The target is a bacterial DUF4258 domain-containing protein.

Target sequence: MADDILQRVRAAADKRLLFLPHTIRQMSRPDRMVATTEVEVVITTGEVIEDYPEDARGHSCLILGFGQDDRAIHVVCAPKDEYLAIITAYLPNPDQWTSDFRRRR

Starting nanobody sequence: AVQLQASGGGFVQPGGSLRLSCAASGFTSDRKTIGWFRQAPGKEREFVSYIVWNIGITYYADSVKGRFTISRDNSKNTVYLQMNSLRAEDTATYYCAKGRSGGRPRSVSGVDYWGQGTQVTVSS

Folding the sequences together gives this model.
Amino acid sequence: MADDILQRVRAAADKRLLFLPHTIRQMSRPDRMVATTEVEVVITTGEVIEDYPEDARGHSCLILGFGQDDRAIHVVCAPKDEYLAIITAYLPNPDQWTSDFRRRR
Amino acid sequence: AVQLQASGGGFVQPGGSLRLSCAASGFTSDRKTIGWFRQAPGKEREFVSYIVWNIGITYYADSVKGRFTISRDNSKNTVYLQMNSLRAEDTATYYCAKGRSGGRPRSVSGVDYWGQGTQVTVSS
């Protein structure tokens, strides 16, 4: 299951990434400043920490990875036939996540 | 088959410099991470640095930040580790490592292929 969705994510990402308009606005907030290259790193090197097979937007997942300065980044994405949809990307809040950012508090 | 050939080790005085090379072959994708680990006698193999090949973003262990620089030459399929301001505690066998798909080579468990070691000795 987790290996299957990650494989689909990687295959879709090889075609192209598609950032939703809201996603771009949120990534550009001064308190985030998550670059698209950091999202690419998370997709390349990260691990699936939550799986959402019944998501209304299609089968999606949450990937934990690390961007510039080794900061933790969460990316929610959904693989499609011709692209990987990037639904959201954010710096996980330690008030809501365990210290390793893998589990919800 | 994936192969990693490390070279460039040697003897150097404290404060000196060395450049390690890791020639990589057998890859079918630019979505790869390649880095360096080191192992001193009696110690566990520890992370030094890695680079995300297709993007060029680099990562370092705290103990080497500011002194070591990892880079790659796409035309030669080679990763370099420039080691400056070397200290006695940098003495170790250095191993080139390729991170597993879906992982990163920041810990031994994140590595799926190892090169042969190259010895770096820093002594007066």
């Amino acid at each position: 299951m987790a290996d299957d969705i990650l494989q689909r994510v990687r295959a879709a990402a090889d075609k192209r990434l598609l950032f939703l308009p809201h996603t771009i606005r949120q990534m550009s907030r001064p308190d985030r400043m998550v670059a698209t290259t950091e999202v690419e790193v998370v997709i390349t090197t990260g691990e699936v920490i939550e799986d959402y097979p019944e998501d209304a937007r299609g089968h999606s997942c949450l990937i934990l990875g690390f961007g510039q300065d080794d900061r933790a980044i969460h990316v929610v994405c959904a693989p499609k036939d011709e692209y990987l949809a990037i639904i959201t990307a954010y710096l996980p809040n330690p008030d809501q996540w365990t210290s390793d950012f893998r589990r919800r508090r | 088959a994936v192969q990693l050939q490390a070279s460039g080790g040697g003897f150097v005085q404290p404060g000196g410099s060395l450049r390690l090379s890791c020639a990589a072959s057998g890859f079918t994708s630019d979505r790869k991470t390649i880095g360096w680990f080191r192992q001193a006698p009696g110690k566990e193999r520890e992370f030094v640095s890695y680079i995300v090949w297709n993007i060029g973003i680099t990562y370092y262990a705290d103990s080497v930040k500011g002194r070591f620089t990892i880079s790659r030459d796409n035309s030669k399929n080679t990763v370099y580790l420039q080691m400056n301001s070397l200290r006695a505690e940098d003495t170790a066998t250095y191993y080139c490592a390729k991170g597993r798909s879906g992982g990163r080579p920041r810990s031994v468990s994140g590595v799926d292929y190892w090169g042969q070691g190259t010895q770096v000795t820093v002594s007066s």

All structures here are computer models, and the effects on binding are predicted from them rather than measured.

## Mutant 1: R104L

R104, in the binder's CDR3 loop, lies against target F66 and forms a salt bridge with target D70. With leucine in its place, predicted affinity falls sharply, and the starting design remains the incumbent. The mutant cannot be placed reliably on the target. Leucine could suit a phenyl ring, but it probably fails to replace arginine's reach and polar tip.

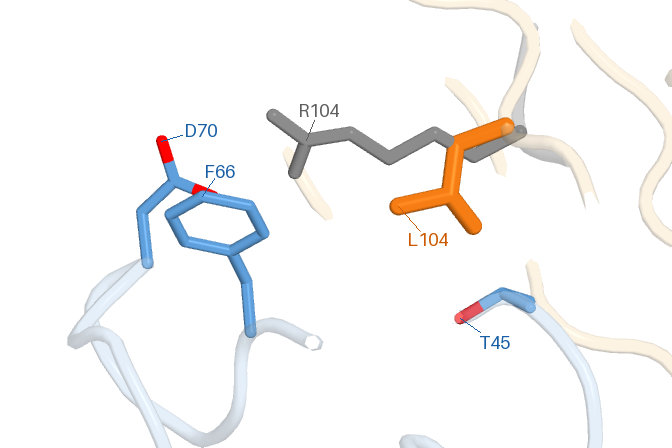
R104L laid onto the earlier pose, with the old side chain gray, the new one orange and target T45, F66 and D70 blue. These views use one predicted model apiece and draw its polar contacts as dashes; a bond that most other predictions lack is treated as absent in the text.

## Mutant 2: N54Q

N54, in CDR2, only grazes target T44. The modelled interface improves with glutamine, and this mutant becomes the incumbent. Q54 hydrogen-bonds to target D14, presumably because an extra methylene brings the amide within reach. The pose also shifts: binder V52 settles on target V41, and binder I57 on target T37 and E40, while binder R104 and R106 lose their salt bridges to target D70. The gain may therefore extend beyond the new bond.

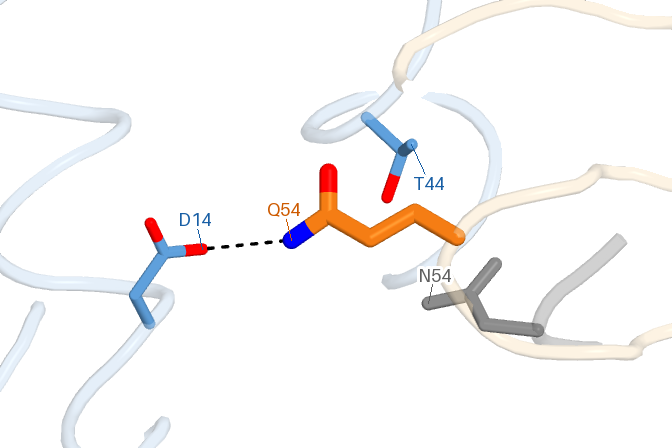
N54Q with target D14 and T44.

## Mutant 3: G102F

G102, in CDR3, hydrogen-bonds through its backbone to the target's R102 and to the backbone of target T45. Phenylalanine is strongly disfavored by the calculation. The ring meets target L6, V9, R10 and G46, but the binder moves, the backbone pairs with target T44 instead, and Q54 loses its bond to target D14. The added bulk seems to cost more in fit than it earns in packing.

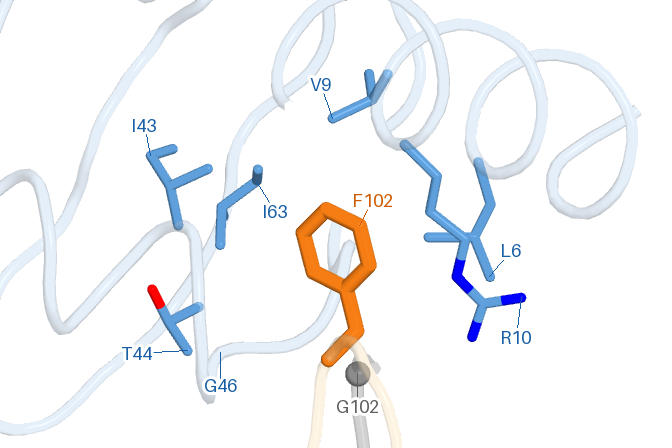
G102F with the old binder laid onto the new pose, near target L6, V9, R10, T44 and G46.

## Mutant 4: Y59Q

In the incumbent, Y59 of CDR2 rests on target V41 and Q68. Computed binding goes down steeply with glutamine. No dependable pose emerges, but a flexible amide is plausibly a poor substitute for a broad ring beside a valine.

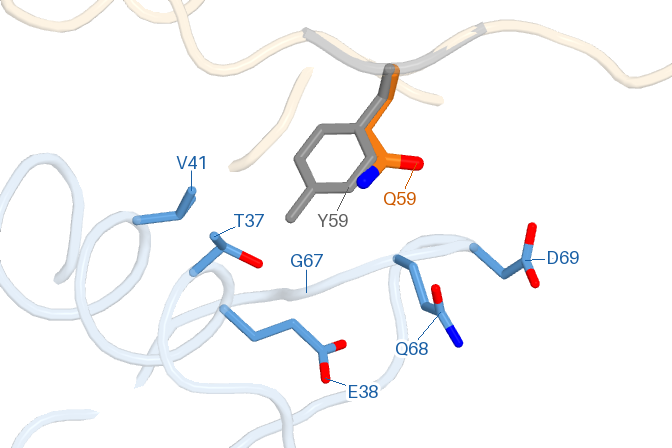
Y59Q laid onto the earlier pose, near target V41, G67 and Q68.

## Mutant 5: Y59T

The same tyrosine, spanning target V41 and Q68, now becomes threonine. Predicted binding is greatly reduced, and the binder's placement is again uncertain. A short, branched side chain probably cannot cover the surface that the ring does.

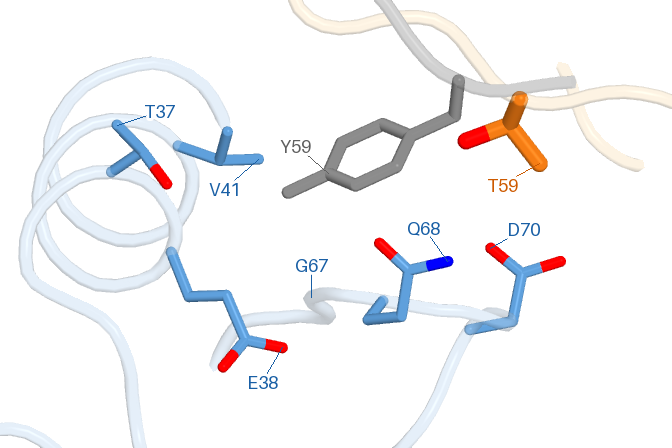
Y59T with target V41, G67 and Q68.

## Mutant 6: Y59M

Methionine next replaces the ring that touches target V41 and Q68. Predicted affinity falls, though less than with glutamine or threonine, so Y59 stays. M59 keeps only the contact with target Q68. Together, these mutants suggest that a long nonpolar chain does part of the job and an aromatic ring does it better.

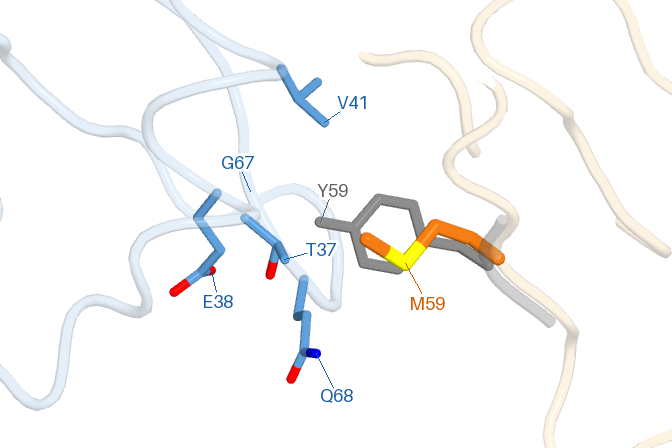
Y59M with target V41, G67 and Q68.

## Mutant 7: I57V

I57, in CDR2, sits on a target helix at T37, E40 and V41. Valine leaves predicted binding essentially unchanged, and the incumbent keeps isoleucine. V57 reaches only target V41. New contacts may offset the loss, as binder T33 meets target T45 and binder S101 bonds to the backbone of target G46.

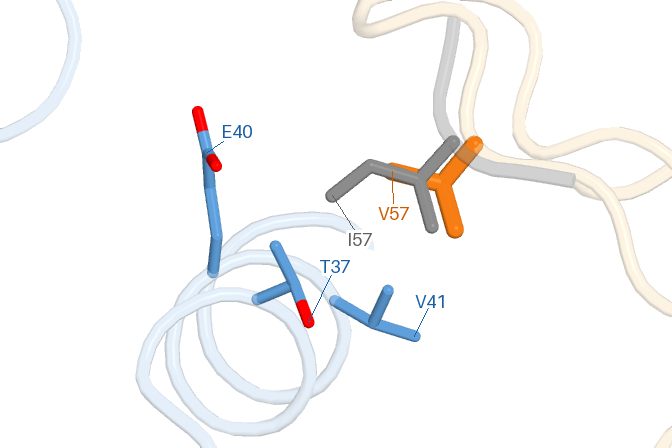
I57V with target T37, E40 and V41.

## Mutant 8: I55H

I55, also in CDR2, leans on target E40 and V41. With histidine the modelled interface deteriorates badly, leaving no trustworthy pose to inspect. A flat, polar ring probably fits this part of the helix less well than a branched hydrocarbon.

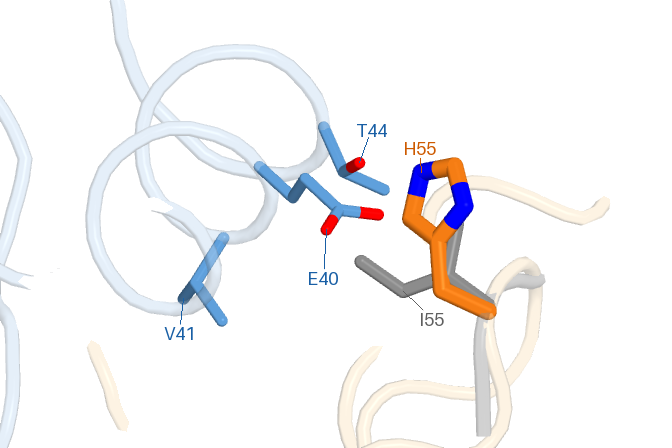
I55H laid onto the earlier pose, with target E40, V41 and T44.

## Mutant 9: V52S

V52 of CDR2 nestles against target V41 and T44. Serine brings a large fall in predicted affinity, and the binder finds no convincing position. The likely cause is that a small hydroxyl side chain cannot supply the nonpolar packing of valine's methyl groups.

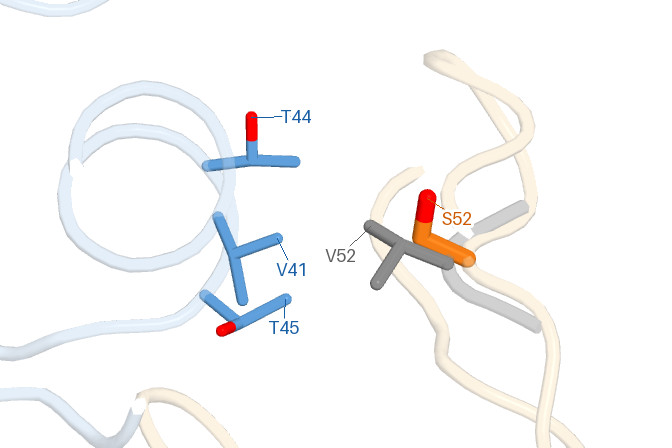
V52S laid onto the earlier pose, with target V41, T44 and T45.

## Mutant 10: S101T

S101, in CDR3, brushes target T45 and G46. Threonine is favored by the calculation and joins N54Q in the incumbent. T101 makes only faint contact with target T45, and binder G102 loses its backbone bond to that residue, so the contacts do not explain the gain. Threonine's branching might steady the loop.

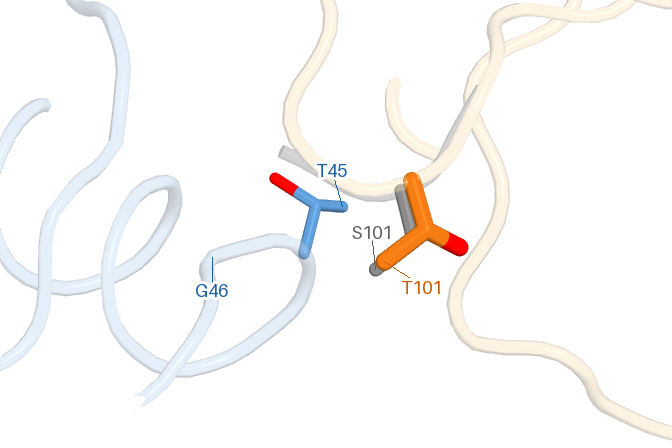
S101T with target T45 and G46.

## Mutant 11: G103A

G103 of CDR3 has only a glancing contact with target F66. On changing it to alanine, computed binding goes down markedly. A103 makes a backbone bond to target T45, but the pose shifts, and binder R31 leaves target R10 for A13 and E40. As at position 102, the loop may depend on glycine's small size or backbone freedom.

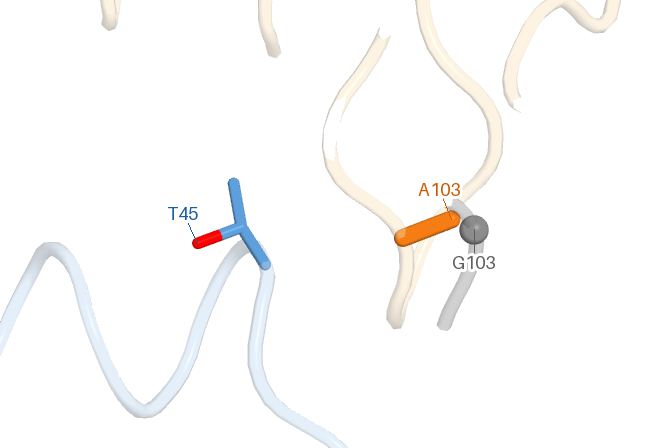
G103A with the old binder laid onto the new pose, beside target T45.

## Mutant 12: R106N

R106, in CDR3, lies along target D69 and D70, forming a salt bridge with the first and bonding through its own backbone to the second. Predicted binding is much reduced with asparagine. N106 holds no lasting contact with the target, and the binder shifts. A short, neutral side chain apparently lacks the reach and charge to grip this acidic loop.

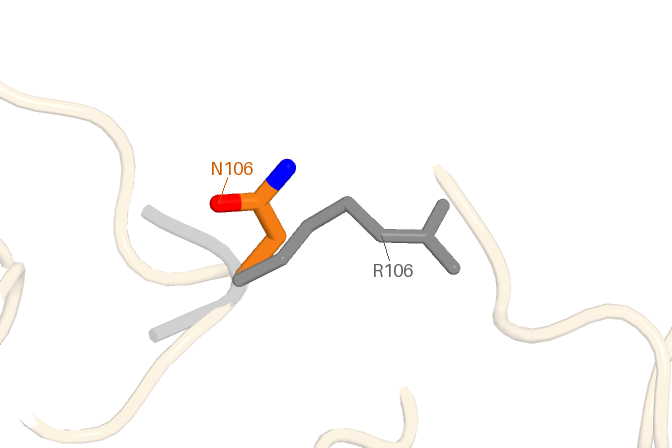
R106N with the old binder laid onto the new pose and no target residue near enough to draw.

## Mutant 13: K32Y

K32, in CDR1, scarcely reaches target T45. Predicted affinity rises with tyrosine, making the incumbent K32Y+N54Q+S101T. Y32 is just as marginal at target T45, while hydrogen bonds from binder R31 to the backbone of target R10 and from binder Q54 to target D14 disappear. The contacts offer no clear reason for the improvement.

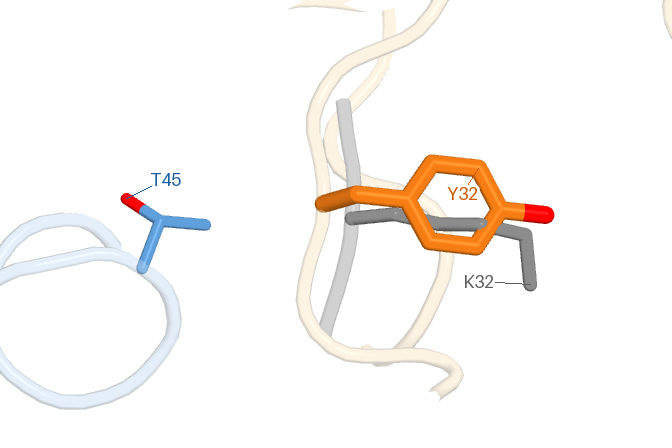
K32Y with target T45.

## Mutant 14: P105R

P105 of CDR3 presses against target F66. The modelled interface deteriorates with arginine, so proline stays. R105 hydrogen-bonds to target T45, to the backbone of target F66 and, through its own backbone, to target D70, and other bonds return elsewhere. These may not repay the loss of proline's rigidity and ring packing, since polar groups must give up water to bond with each other.

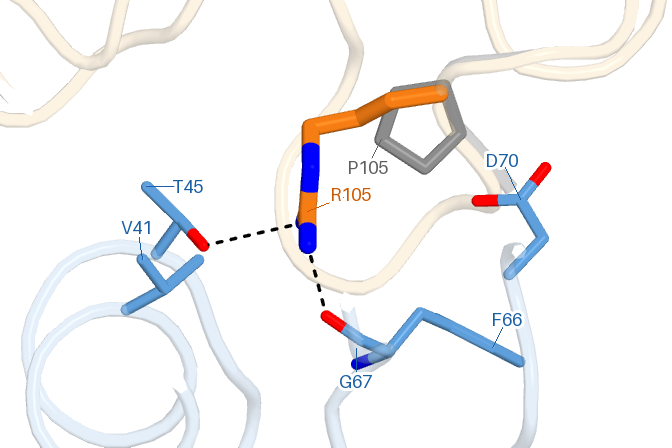
P105R with target T45, F66 and D70.

## Mutant 15: R31Y

R31, in CDR1, touches target R10 and T44 and forms a salt bridge with target D14, though its positive charge sits close to that of R10. Predicted binding is about the same with tyrosine, and the change is not kept. Y31 preserves the packing and hydrogen-bonds to target D14. Losing the salt bridge may be balanced by relief from repulsion and by new contacts, such as binder T101 on target E47.

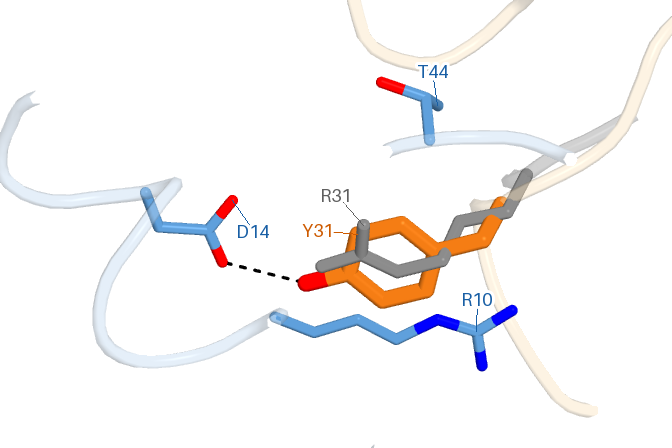
R31Y with target R10, D14 and T44.

## Mutant 16: R104E

Binder R104 now rests on target F66 and D70 and hydrogen-bonds to the D70 backbone. Glutamate is heavily disfavored by the calculation and yields no reliable pose. Repulsion from the acidic loop is likely. However, neutral leucine also fares badly in the starting design, which suggests that losing arginine's own contacts matters too.

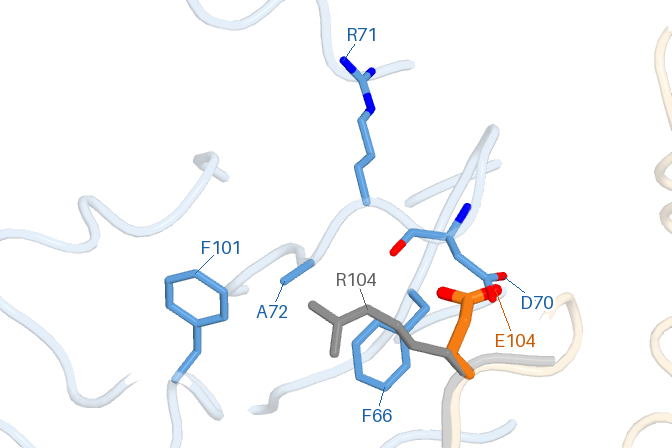
R104E laid onto the earlier pose, near target F66, D70 and R71.

## Mutant 17: I55N

Binder I55 still lies on target E40 and V41. With asparagine, computed binding goes down. N55 trades that packing for a hydrogen bond to target T44, and binder Q54 regains its bond to target D14. Like histidine, asparagine appears too polar for a site that rewards hydrocarbon contact.

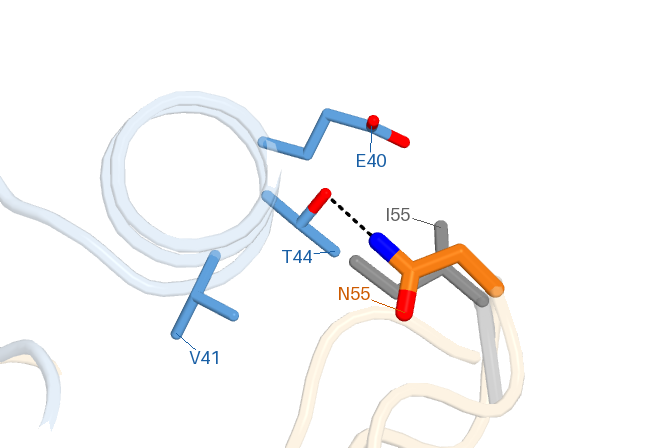
I55N with target E40, V41 and T44.

## Mutant 18: R31S

Serine replaces the CDR1 arginine that touches target R10 and T44 and pairs with target D14. Predicted affinity falls, and the incumbent stands. S31 still meets R10 and T44 but no longer bonds to D14. Since tyrosine is tolerated, reaching that aspartate seems to matter more than carrying a charge.

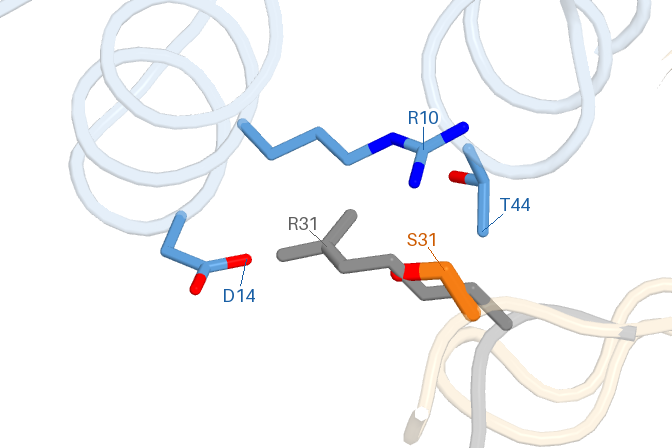
R31S with target R10, D14 and T44.

## The resulting design

The best design of the series is K32Y+N54Q+S101T. Its predicted binding is greatly improved over the start, and its interface is modelled with moderate confidence.

Final sequence: AVQLQASGGGFVQPGGSLRLSCAASGFTSDRYTIGWFRQAPGKEREFVSYIVWQIGITYYADSVKGRFTISRDNSKNTVYLQMNSLRAEDTATYYCAKGRTGGRPRSVSGVDYWGQGTQVTVSS

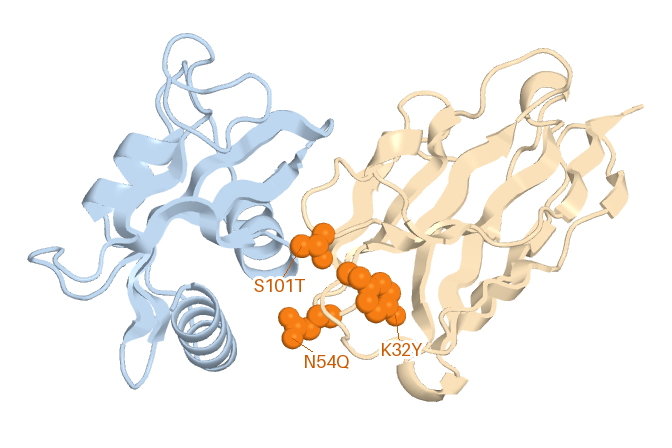
The final complex, with the target pale blue, the binder pale orange and the side chains that differ from the start as orange spheres.

## What this target wants

Against the target helix bearing T37, E40, V41 and T44, the predictions favor a largely nonpolar CDR2: valine at binder position 52, isoleucine at 55, and isoleucine or valine at 57. They also prefer glutamine to asparagine at 54, and the ring of Y59 beside target Q68.

In CDR3, they favor arginines at 104 and 106 facing the target's acidic D69 and D70, proline at 105 on target F66, and glycines at 102 and 103. In CDR1, position 31 does best with a side chain long enough to bond to target D14, either arginine or tyrosine. Binder Y32 and T101 are favored despite little direct contact.

The predictions argue against polar replacements in the CDR2 packing patch, added bulk at the two glycines, and removal of the arginine at 104 or 106. They also caution against trading packing for hydrogen bonds, as I55N and P105R do.